# A nanobody against the chromosome segregation protein ParM

The surface of ParM that this nanobody covers has two parts: a helical face rich in basic side chains, and a neighbouring stretch of strand and loop that mixes charged residues with leucines.

Target sequence: MNKKNRLSKNQKDALFILALLESKNKTNPVAVTKVRSMVESTRAGVLDPSNFRKGIHMLASRGLIEVGRYKDLSLAMKLTSLGRHDAAKIYRERTGEQLDIKNTEDEQITIFDNKEGLHHDI

Starting nanobody: QVQLVESGGGLVQAGDSLRLSCAASGRTFSSLDVGWFRQAPGKERERVASIDYDGSLIDYADSVKGRFTISRDNAKRTLYLQMNTLKPEDTAVYYCAALDDDGNHYWGQGTQVTVSS

Here is the predicted structure of the unmutated complex.
């Protein structure tokens, strides 16, 4: 197996969580800390926050996710079209289901919002 | 806990440059994402620039791109903002901010930057 293309366990779990949320029509960006918390729940264990964040930055550098910030420094992420390809494979391997893409859209979608106002800043 | 202290603000003329510094103490600085925010009177606080813990992810507000440069020196535990070609609309209180890997935010007290005509 080519090590340069290998996804770590944390990275696979993050992509799975993002795919799971999309399967439930939750396509808005998701806080990195929330995704980490959801991964911890699936494993019934605690992750090293620094290690998890490094894995997220690597996914972004490979173009598999988009990372941005809310109006504060809080990181949020969402799948890219490329990342959805990998996430759909993981989702199928773990659930036996195909990732259901309910929207074929060219619409502008506001991302990286907070409760007091919406600004996308990448 | 993390403590952040800004310095370098002041009164300048349009077209001038200023360099803001933010000294960090407490938790390891090299594990923090950091950034500069500003708030003008009667306006919401806005992110000006941010830089992640290892310097690999940098972003700027559109209004400052090409004029401002964020940088960090992890050995000195210091965040910088170089502000060139200052405009009156850059007048604000500038805040240093940090985010740790548990999602906690830390803020400095702010430093005033005033750019006159």
């Amino acid at each position: 197996m080519n090590k340069k293309n290998r996804l770590s366990k944390n990275q696979k779990d993050a992509l799975f969580i993002l795919a799971l949320l999309e399967s439930k029509n939750k396509t808005n960006p998701v806080a990195v800390t929330k995704v980490r918390s959801m991964v911890e729940s699936t494993r019934a264990g605690v992750l090293d926050p620094s290690n998890f964040r490094k894995g997220i930055h690597m996914l972004a550098s490979r173009g598999l996710i988009e990372v941005g910030r809310y109006k504060d420094l809080s990181l949020a992420m969402k799948l890219t079209s490329l990342g959805r390809h990998d996430a759909a494979k993981i989702y199928r391997e773990r659930t036996g289901e195909q990732l259901d893409i309910k929207n074929t859209e060219d619409e502008q979608i506001t991302i990286f919002d907070n409760k007091e106002g919406l600004h996308h800043d990448i | 806990q993390v403590q952040l202290v800004e310095s370098g603000g002041g009164l300048v003329q349009a077209g001038d440059s200023l360099r803001l510094s933010c000294a960090a103490s407490g938790r390891t600085f090299s594990s923090l994402d950091v950034g500069w925010f500003r708030q003008a009177p009667g306006k919401e606080r806005e992110r000006v620039a941010s830089i992640d813990y290892d310097g690999s992810l940098i972003d700027y507000a559109d209004s400052v791109k090409g004029r401002f440069t964020i940088s960090r020196d992890n050995a000195k535990r210091t965040l910088y903002l170089q502000m060139n070609t200052l405009k009156p609309e850059d007048t604000a209180v500038y805040y240093c901010a940090a985010l740790d890997d548990d999602g906690n935010h830390y803020w400095g007290q702010g430093t005033q930057v005033t750019v006159s005509s």

Both chains are numbered sequentially, without an antibody numbering scheme. The target's helices present Arg36, Pro49, Ser50, Arg53, Lys54 and His57, while its strand and loop run from Arg69 to Leu75. Every structure here is modelled, and every verdict on binding is a prediction drawn from the modelled interface, not a measurement.

Each candidate applies one or two swaps to the working design, the best sequence so far, and is compared with it. Swaps always refer to the binder.

## V34W

The predicted effect of V34W, in CDR1, is negative. The binder's Val34 only grazes the target's Leu73, and with tryptophan there the model finds no reliable binding arrangement. The large ring may disturb the base of the loop in this sequence. The starting nanobody remains the working design.

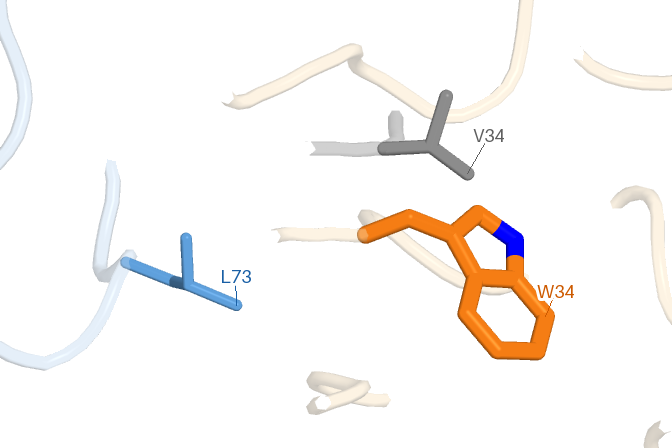
V34W beside the target's Leu73, with the old side chain in gray, the new one in orange and target residues in blue. Throughout, dashed lines are the polar contacts of just the one model drawn; some don't hold up in repeat predictions, and the text doesn't count them.

## D102E

Predicted affinity rises with D102E in CDR3, and this candidate becomes the working design. The binder's Asp102 forms a salt bridge with the target's Arg36, whereas the longer Glu102 only brushes the target's Thr33, Arg36 and Pro49. The charge is kept but the bridge is lost, so the contacts do not explain the gain.

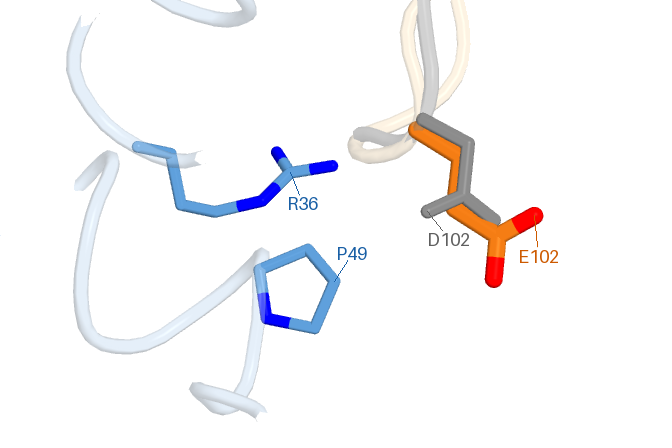
D102E with the target's Arg36 and Pro49.

## D33W and L99W

Carrying D33W in CDR1 and L99W in CDR3, the nanobody is expected to be a much weaker binder. The binder's Asp33 pairs with the target's Arg69, and its Leu99 rests against the target's Leu73. With both replaced, no dependable complex emerges. Lost charge pairing, excess bulk or both could be responsible, and neither swap is kept.

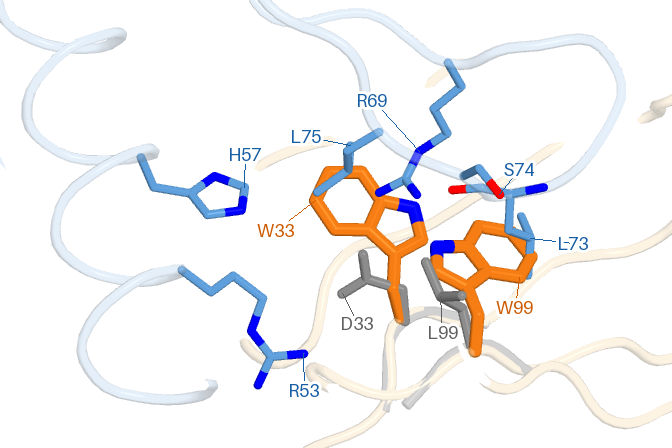
D33W and L99W laid onto the earlier design's pose, near the target's Arg53, Arg69, Leu73 and Leu75.

## V34W and H105Q

V34W together with H105Q, in CDR3, gives a better predicted binder, and both swaps enter the working design. The binder's His105 lies against the target's Asp72, Leu73 and Ser74 and hydrogen-bonds to the Leu73 backbone. Gln105 keeps that bond and adds hydrogen bonds to Asp72 and Ser74, as suits a flexible amide that can both donate and accept. The binder's Trp34, like the valine, only skims Leu73.

Because V34W was unfavourable earlier, glutamine is the more plausible source of the gain. It is never tested alone, however, and the tryptophan now sits in a different background.

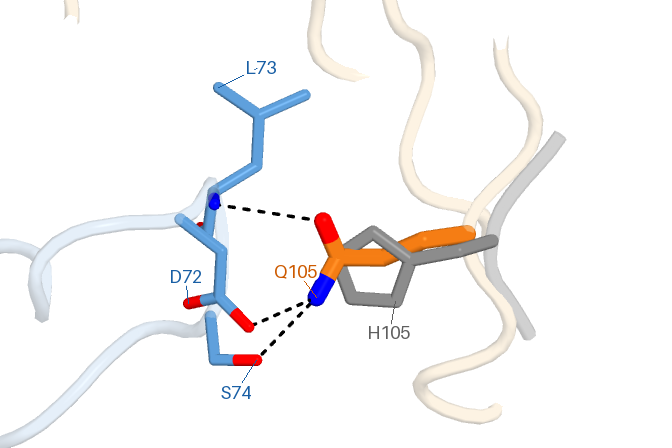
H105Q against the target's Asp72, Leu73 and Ser74.

## S31F and D33N

Predicted affinity falls sharply with the CDR1 swaps S31F and D33N, which are set aside. In the working design, the binder's Ser31 makes a backbone hydrogen bond with the target's Arg53, and its Asp33 forms salt bridges with Arg53 and Arg69. The candidate cannot be placed on the target with confidence. Asparagine keeps the shape of aspartate without its charge, which hints that the charge matters, though the bulky phenylalanine may share the blame.

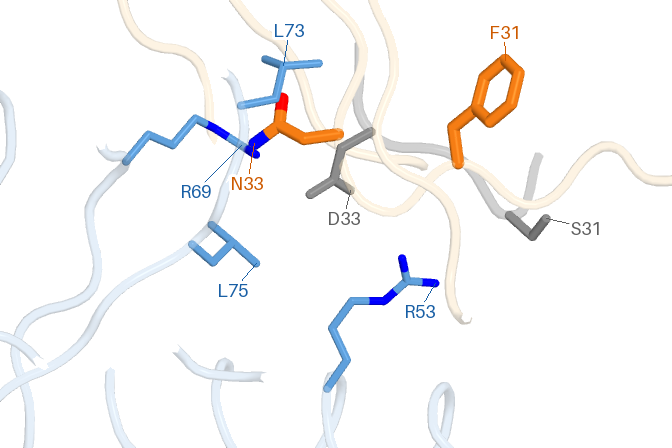
D33N and S31F laid onto the earlier design's pose, near the target's Arg53 and Arg69.

## G35N and S56L

The pairing of G35N in CDR1 with S56L in CDR2 is far inferior by the score and is dropped. The binder's Gly35 lies just within reach of the target's Leu73, while its Ser56 has no lasting contact. After the swaps, the binding geometry is uncertain. One possibility is that a side chain at position 35 intrudes on space the target's leucine needs.

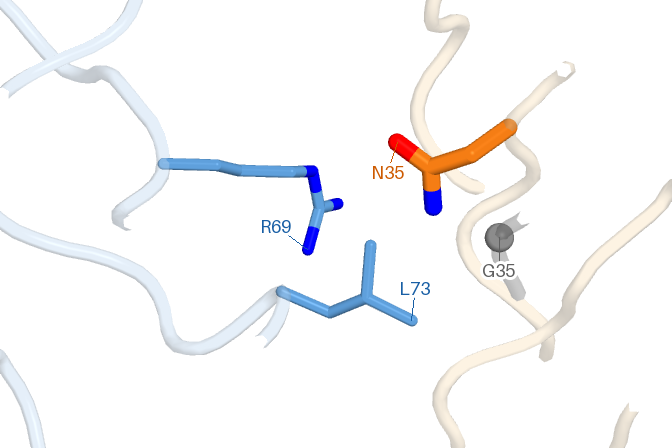
G35N near the target's Arg69 and Leu73.

## I51W and D52W

Two CDR2 swaps, I51W and D52W, yield a poorer predicted binder, so the working design stands. The binder's Ile51 makes no steady contact, and Trp51 merely brushes the target's Arg69. Where Asp52 lightly touches the target's His57 and Arg69, Trp52 settles against His57 and Leu75, and the binder's Ser56 gains a hydrogen bond to His57.

In exchange, the binder's Tyr53 leaves His57, and its framework Arg47 loses a hydrogen bond to the backbone of the target's Asp72. The new contacts seem to come at the expense of established ones.

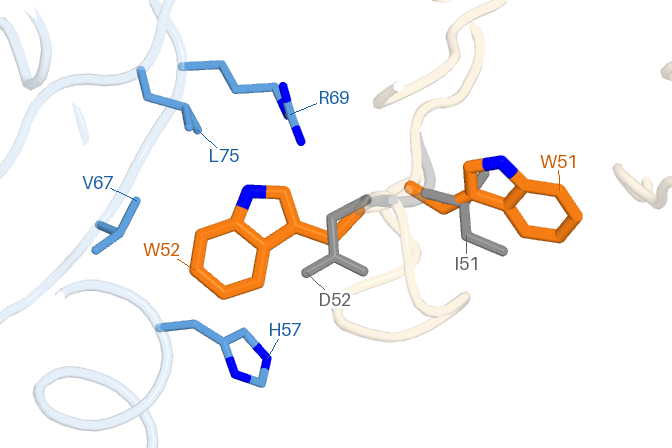
D52W and I51W with the target's His57, Val67, Arg69 and Leu75.

## I51V and L99V

With I51V and L99V, the predicted effect is strongly negative, and neither is retained. The binder's Ile51 does not engage the target, but its Leu99 presses on the target's Leu73. The candidate has no trustworthy docked structure. A shorter, β-branched valine may fail to reach this hydrophobic partner, although a change within the nanobody at position 51 cannot be excluded.

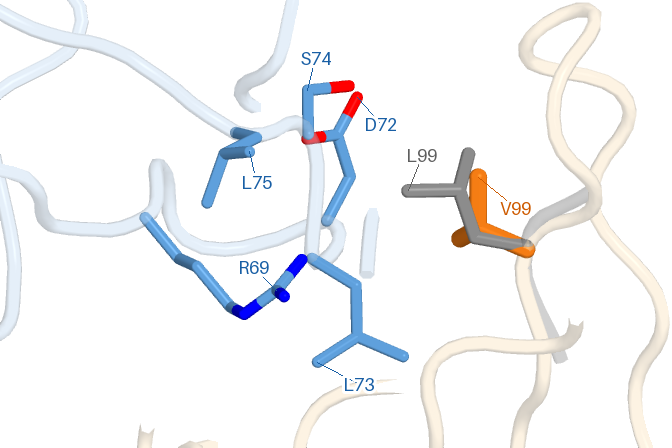
L99V facing the target's Arg69, Asp72, Leu73, Ser74 and Leu75.

## Y53S

Y53S, in CDR2, is expected to make a far weaker binder and is not adopted. The binder's Tyr53 lies against the target's Arg53 and His57, where a flat ring suits the planar guanidinium and imidazole groups. Serine barely reaches the arginine, and the backbone hydrogen bond from the binder's Ser31 to that residue disappears too. As a lone swap, this ties the loss to the tyrosine side chain.

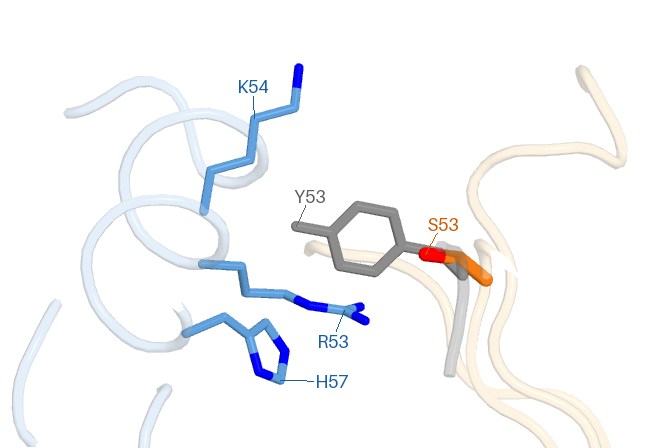
Y53S with the target's Arg53, Lys54 and His57.

## A98V

Predicted affinity falls with A98V in CDR3, and alanine stays. Either side chain makes only marginal contact with the target's Leu73, but the binder's Ser31 loses its backbone hydrogen bond to the target's Arg53. The extra bulk may act indirectly by shifting the binder's loops.

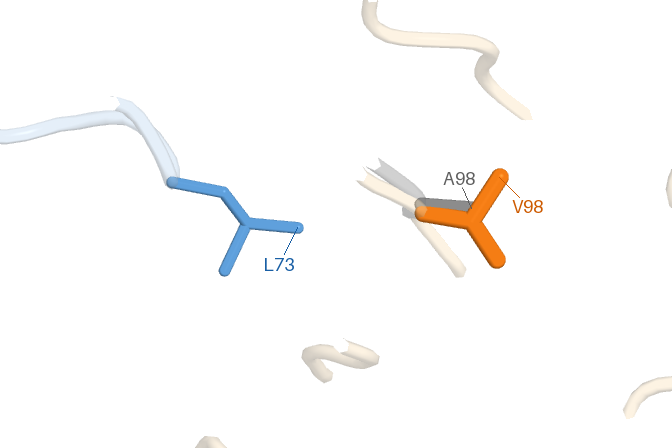
A98V near the target's Leu73.

## S31D and L57I

The combination of S31D in CDR1 and L57I in CDR2 is superior by the score, and the working design takes both. The contacts at these positions hardly change: the binder's Asp31 keeps the backbone hydrogen bond to the target's Arg53, and its Ile57 skims the target's His57 as leucine did. Added negative charge near a basic face could help, but no new salt bridge appears at position 31, and the two swaps cannot be separated.

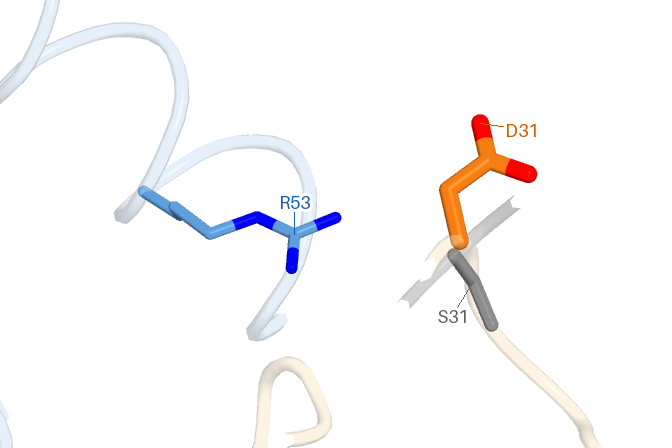
S31D beside the target's Arg53.

## L99I and D101E

L99I and D101E, both in CDR3, produce a much poorer predicted binder and are discarded. The binder's Leu99 touches the target's Leu73 and Leu75, whereas isoleucine trades Leu75 for Ser74. The binder's Asp101 nestles against the target's Pro49, Ser50 and Arg53 and hydrogen-bonds to Ser50, despite the like charge of the target's nearby Asp48. Glu101 retains only the Pro49 contact and a backbone hydrogen bond to the target's Arg36.

The binder's Gln105 also loses its hold on Leu73. New salt bridges from the binder's Asp33 to Arg53 and its Asp52 to the target's Arg69 do not compensate, suggesting that close fit counts for more here than additional charge pairs.

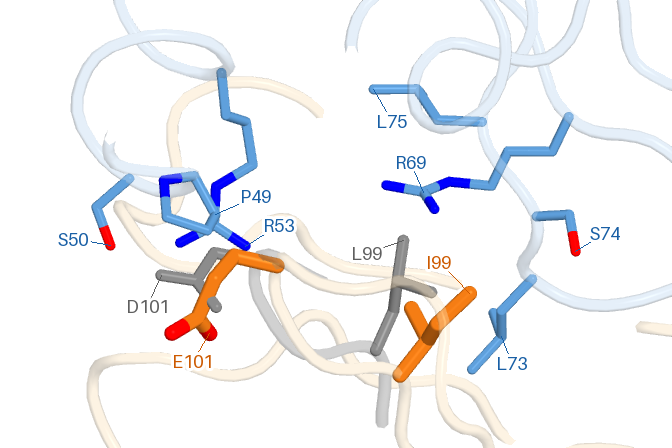
D101E and L99I with the target's Pro49, Ser50, Arg53, Leu73, Ser74 and Leu75.

## I57T and D101R

Predicted affinity drops steeply with I57T and D101R, leaving the working design unchanged. The binder's Thr57 gives up a faint contact with the target's His57. Its Arg101 still hydrogen-bonds to the target's Arg36 and Ser50, but lacks the aspartate's snug fit against Pro49, Ser50 and Arg53.

The binder's Asp31 loses its bond to Arg53 and its Glu102 slips off Pro49, although its Asp33 gains a salt bridge to Arg53. Removing the like-charge pairing with the target's Asp48 brings no net benefit, perhaps because a long cation sits poorly among arginines.

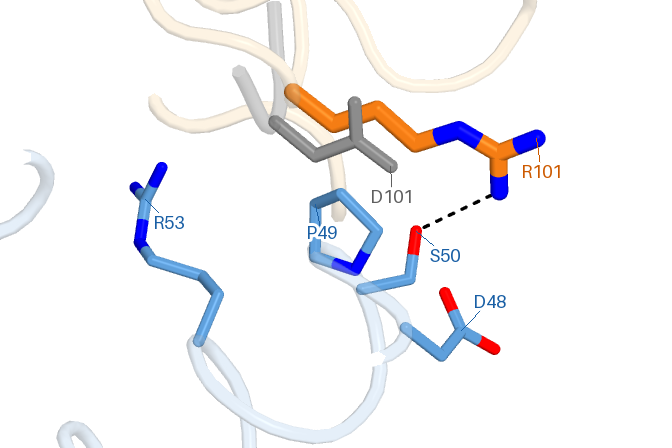
D101R with the target's Asp48, Pro49, Ser50 and Arg53.

## Y53W and E102D

The predicted effect of Y53W with E102D is heavily negative, and both are rejected. The binder's Trp53 lies on the target's Lys54, abandoning the tyrosine's partners, Arg53 and His57. The binder's Asp102 recovers its salt bridge with the target's Arg36 in place of the glutamate's contact with Pro49, and its Asp33 gains a bridge to Arg53.

Meanwhile, the binder's Asp31 loses its bond to Arg53, and its Asp101 loses one to the backbone of the target's Ser50. Aspartate at 102 was already the less favoured residue, so the displaced ring need not account for the whole loss.

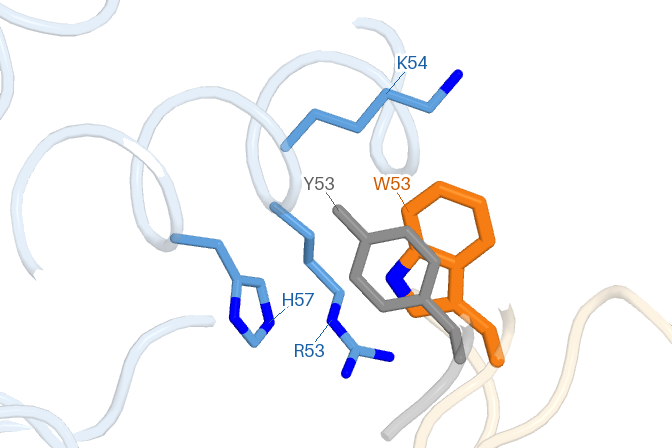
Y53W with the target's Arg53, Lys54 and His57.

## D52Y

D52Y leaves predicted affinity essentially unchanged and is not carried forward. The binder's Asp52 hydrogen-bonds to the target's His57, while Tyr52 leans on His57 and Arg69. A polar bond and an aromatic contact appear to be worth about the same here.

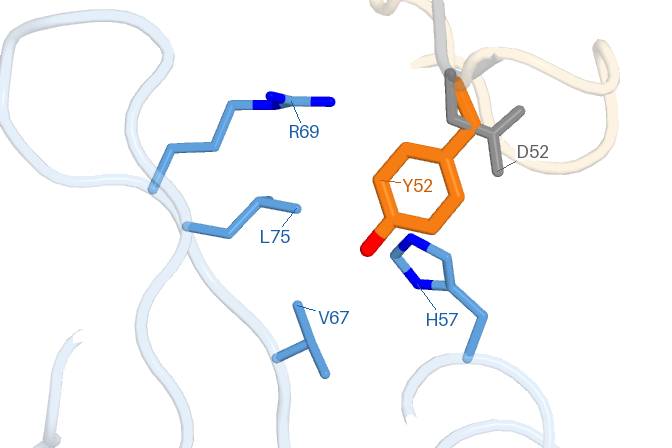
D52Y with the target's His57, Val67, Arg69 and Leu75.

## Y53G

Y53G makes a far poorer predicted binder, and tyrosine is retained. Glycine removes the ring that rests on the target's Arg53 and His57, and the model no longer settles on a credible complex. Added loop flexibility may contribute, but the serine result points to the missing ring as the shared cause.

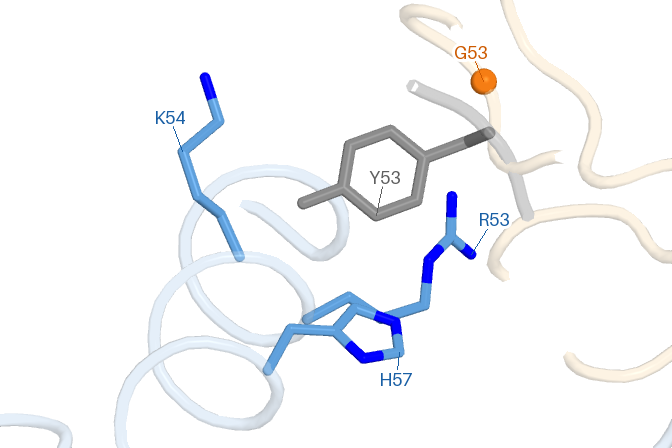
Y53G with the target's Arg53, Lys54 and His57.

## W34M and Y53R

W34M combined with Y53R is much inferior by the score and goes no further. The binder's Met34 grazes the target's Leu73 just as tryptophan does. The binder's new Arg53 touches the target's own Arg53, bringing positive charges together, and lacks the tyrosine's contact with His57.

The binder's Asp33 and Asp101 gain salt bridges to that target arginine, but its Asp31 loses the bond to it. The binder's Arg47 and Leu99 also part from the target's Arg69 and Leu75, respectively. Repulsion and loss of the ring are plausible causes, though the methionine is not tested separately.

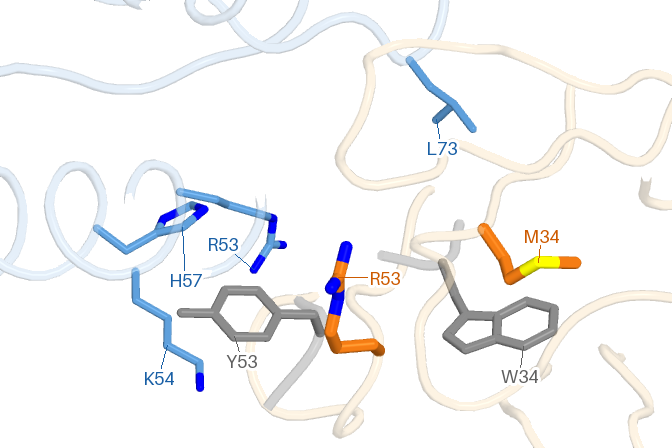
Y53R and W34M with the target's Arg53, Lys54, His57 and Leu73.

## S30G and G35L

With the CDR1 swaps S30G and G35L, the nanobody is expected to be a much weaker binder, and neither is kept. The binder's Ser30 lightly touches the target's Ser50 and Arg53, and its Gly35 lies near the target's Leu73. No convincing bound structure is found. As with asparagine, a side chain at position 35 may crowd the site, though both tests involve a second swap.

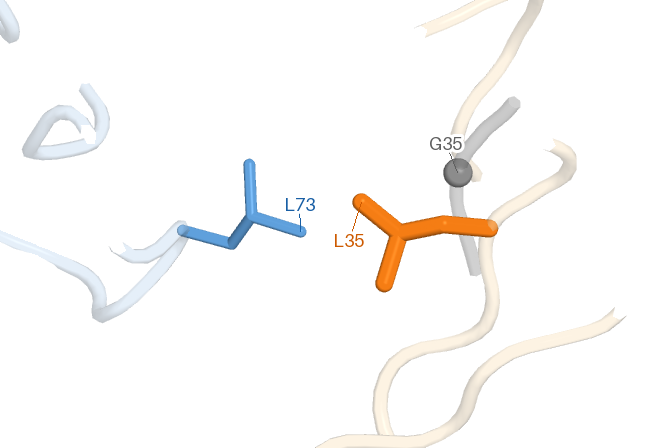
G35L near the target's Leu73.

## The resulting design and what ParM asks of a binder

The best design overall carries S31D, V34W, L57I, D102E and H105Q. It is expected to be a much stronger binder than the starting nanobody, and its interface is modelled with confidence.

Final sequence: QVQLVESGGGLVQAGDSLRLSCAASGRTFSDLDWGWFRQAPGKERERVASIDYDGSIIDYADSVKGRFTISRDNAKRTLYLQMNTLKPEDTAVYYCAALDDEGNQYWGQGTQVTVSS

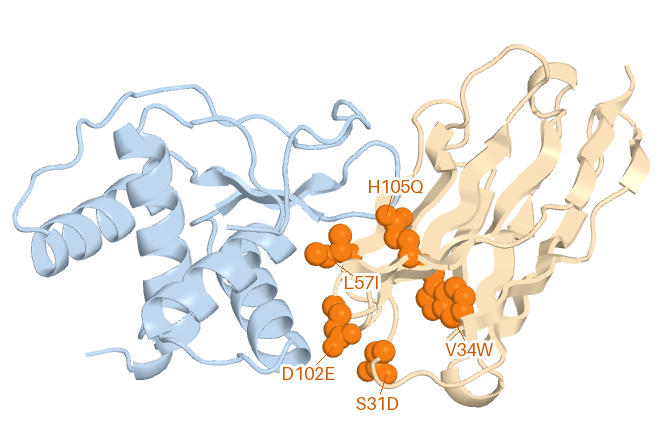
The whole final complex, with the target in pale blue, the binder in pale orange and the side chains that differ from the start as orange spheres.

On the helical face, the predictions favour tyrosine at binder position 53, spanning the target's Arg53 and His57. They also favour acidic neighbours: the binder's Asp33 paired with the target's Arg69, a compact Asp101 against the target's Pro49 and Ser50, and glutamate over aspartate at 102. Position 52 accepts either aspartate or tyrosine.

Along the strand and loop, the predictions favour hydrophobic cover for the target's Leu73, supplied by the binder's Phe37, Ala97 and Leu99, with hydrogen bonds around it. The binder's Gln105 bonds to the target's Asp72, Leu73 and Ser74. From the framework, Arg47 holds the backbone of the target's Tyr70 and Asp72, and Glu44 pairs with the target's Lys71, though no framework swap is tested.

The clearest things to avoid are shrinking the binder's Tyr53 and enlarging its Ala98. Paired swaps also caution against a side chain at 35, loss of charge at 33, reshaping Leu99, and arginine at 53 or 101. Throughout, the predictions tend to favour preserving close packing and hydrogen bonds over collecting extra salt bridges.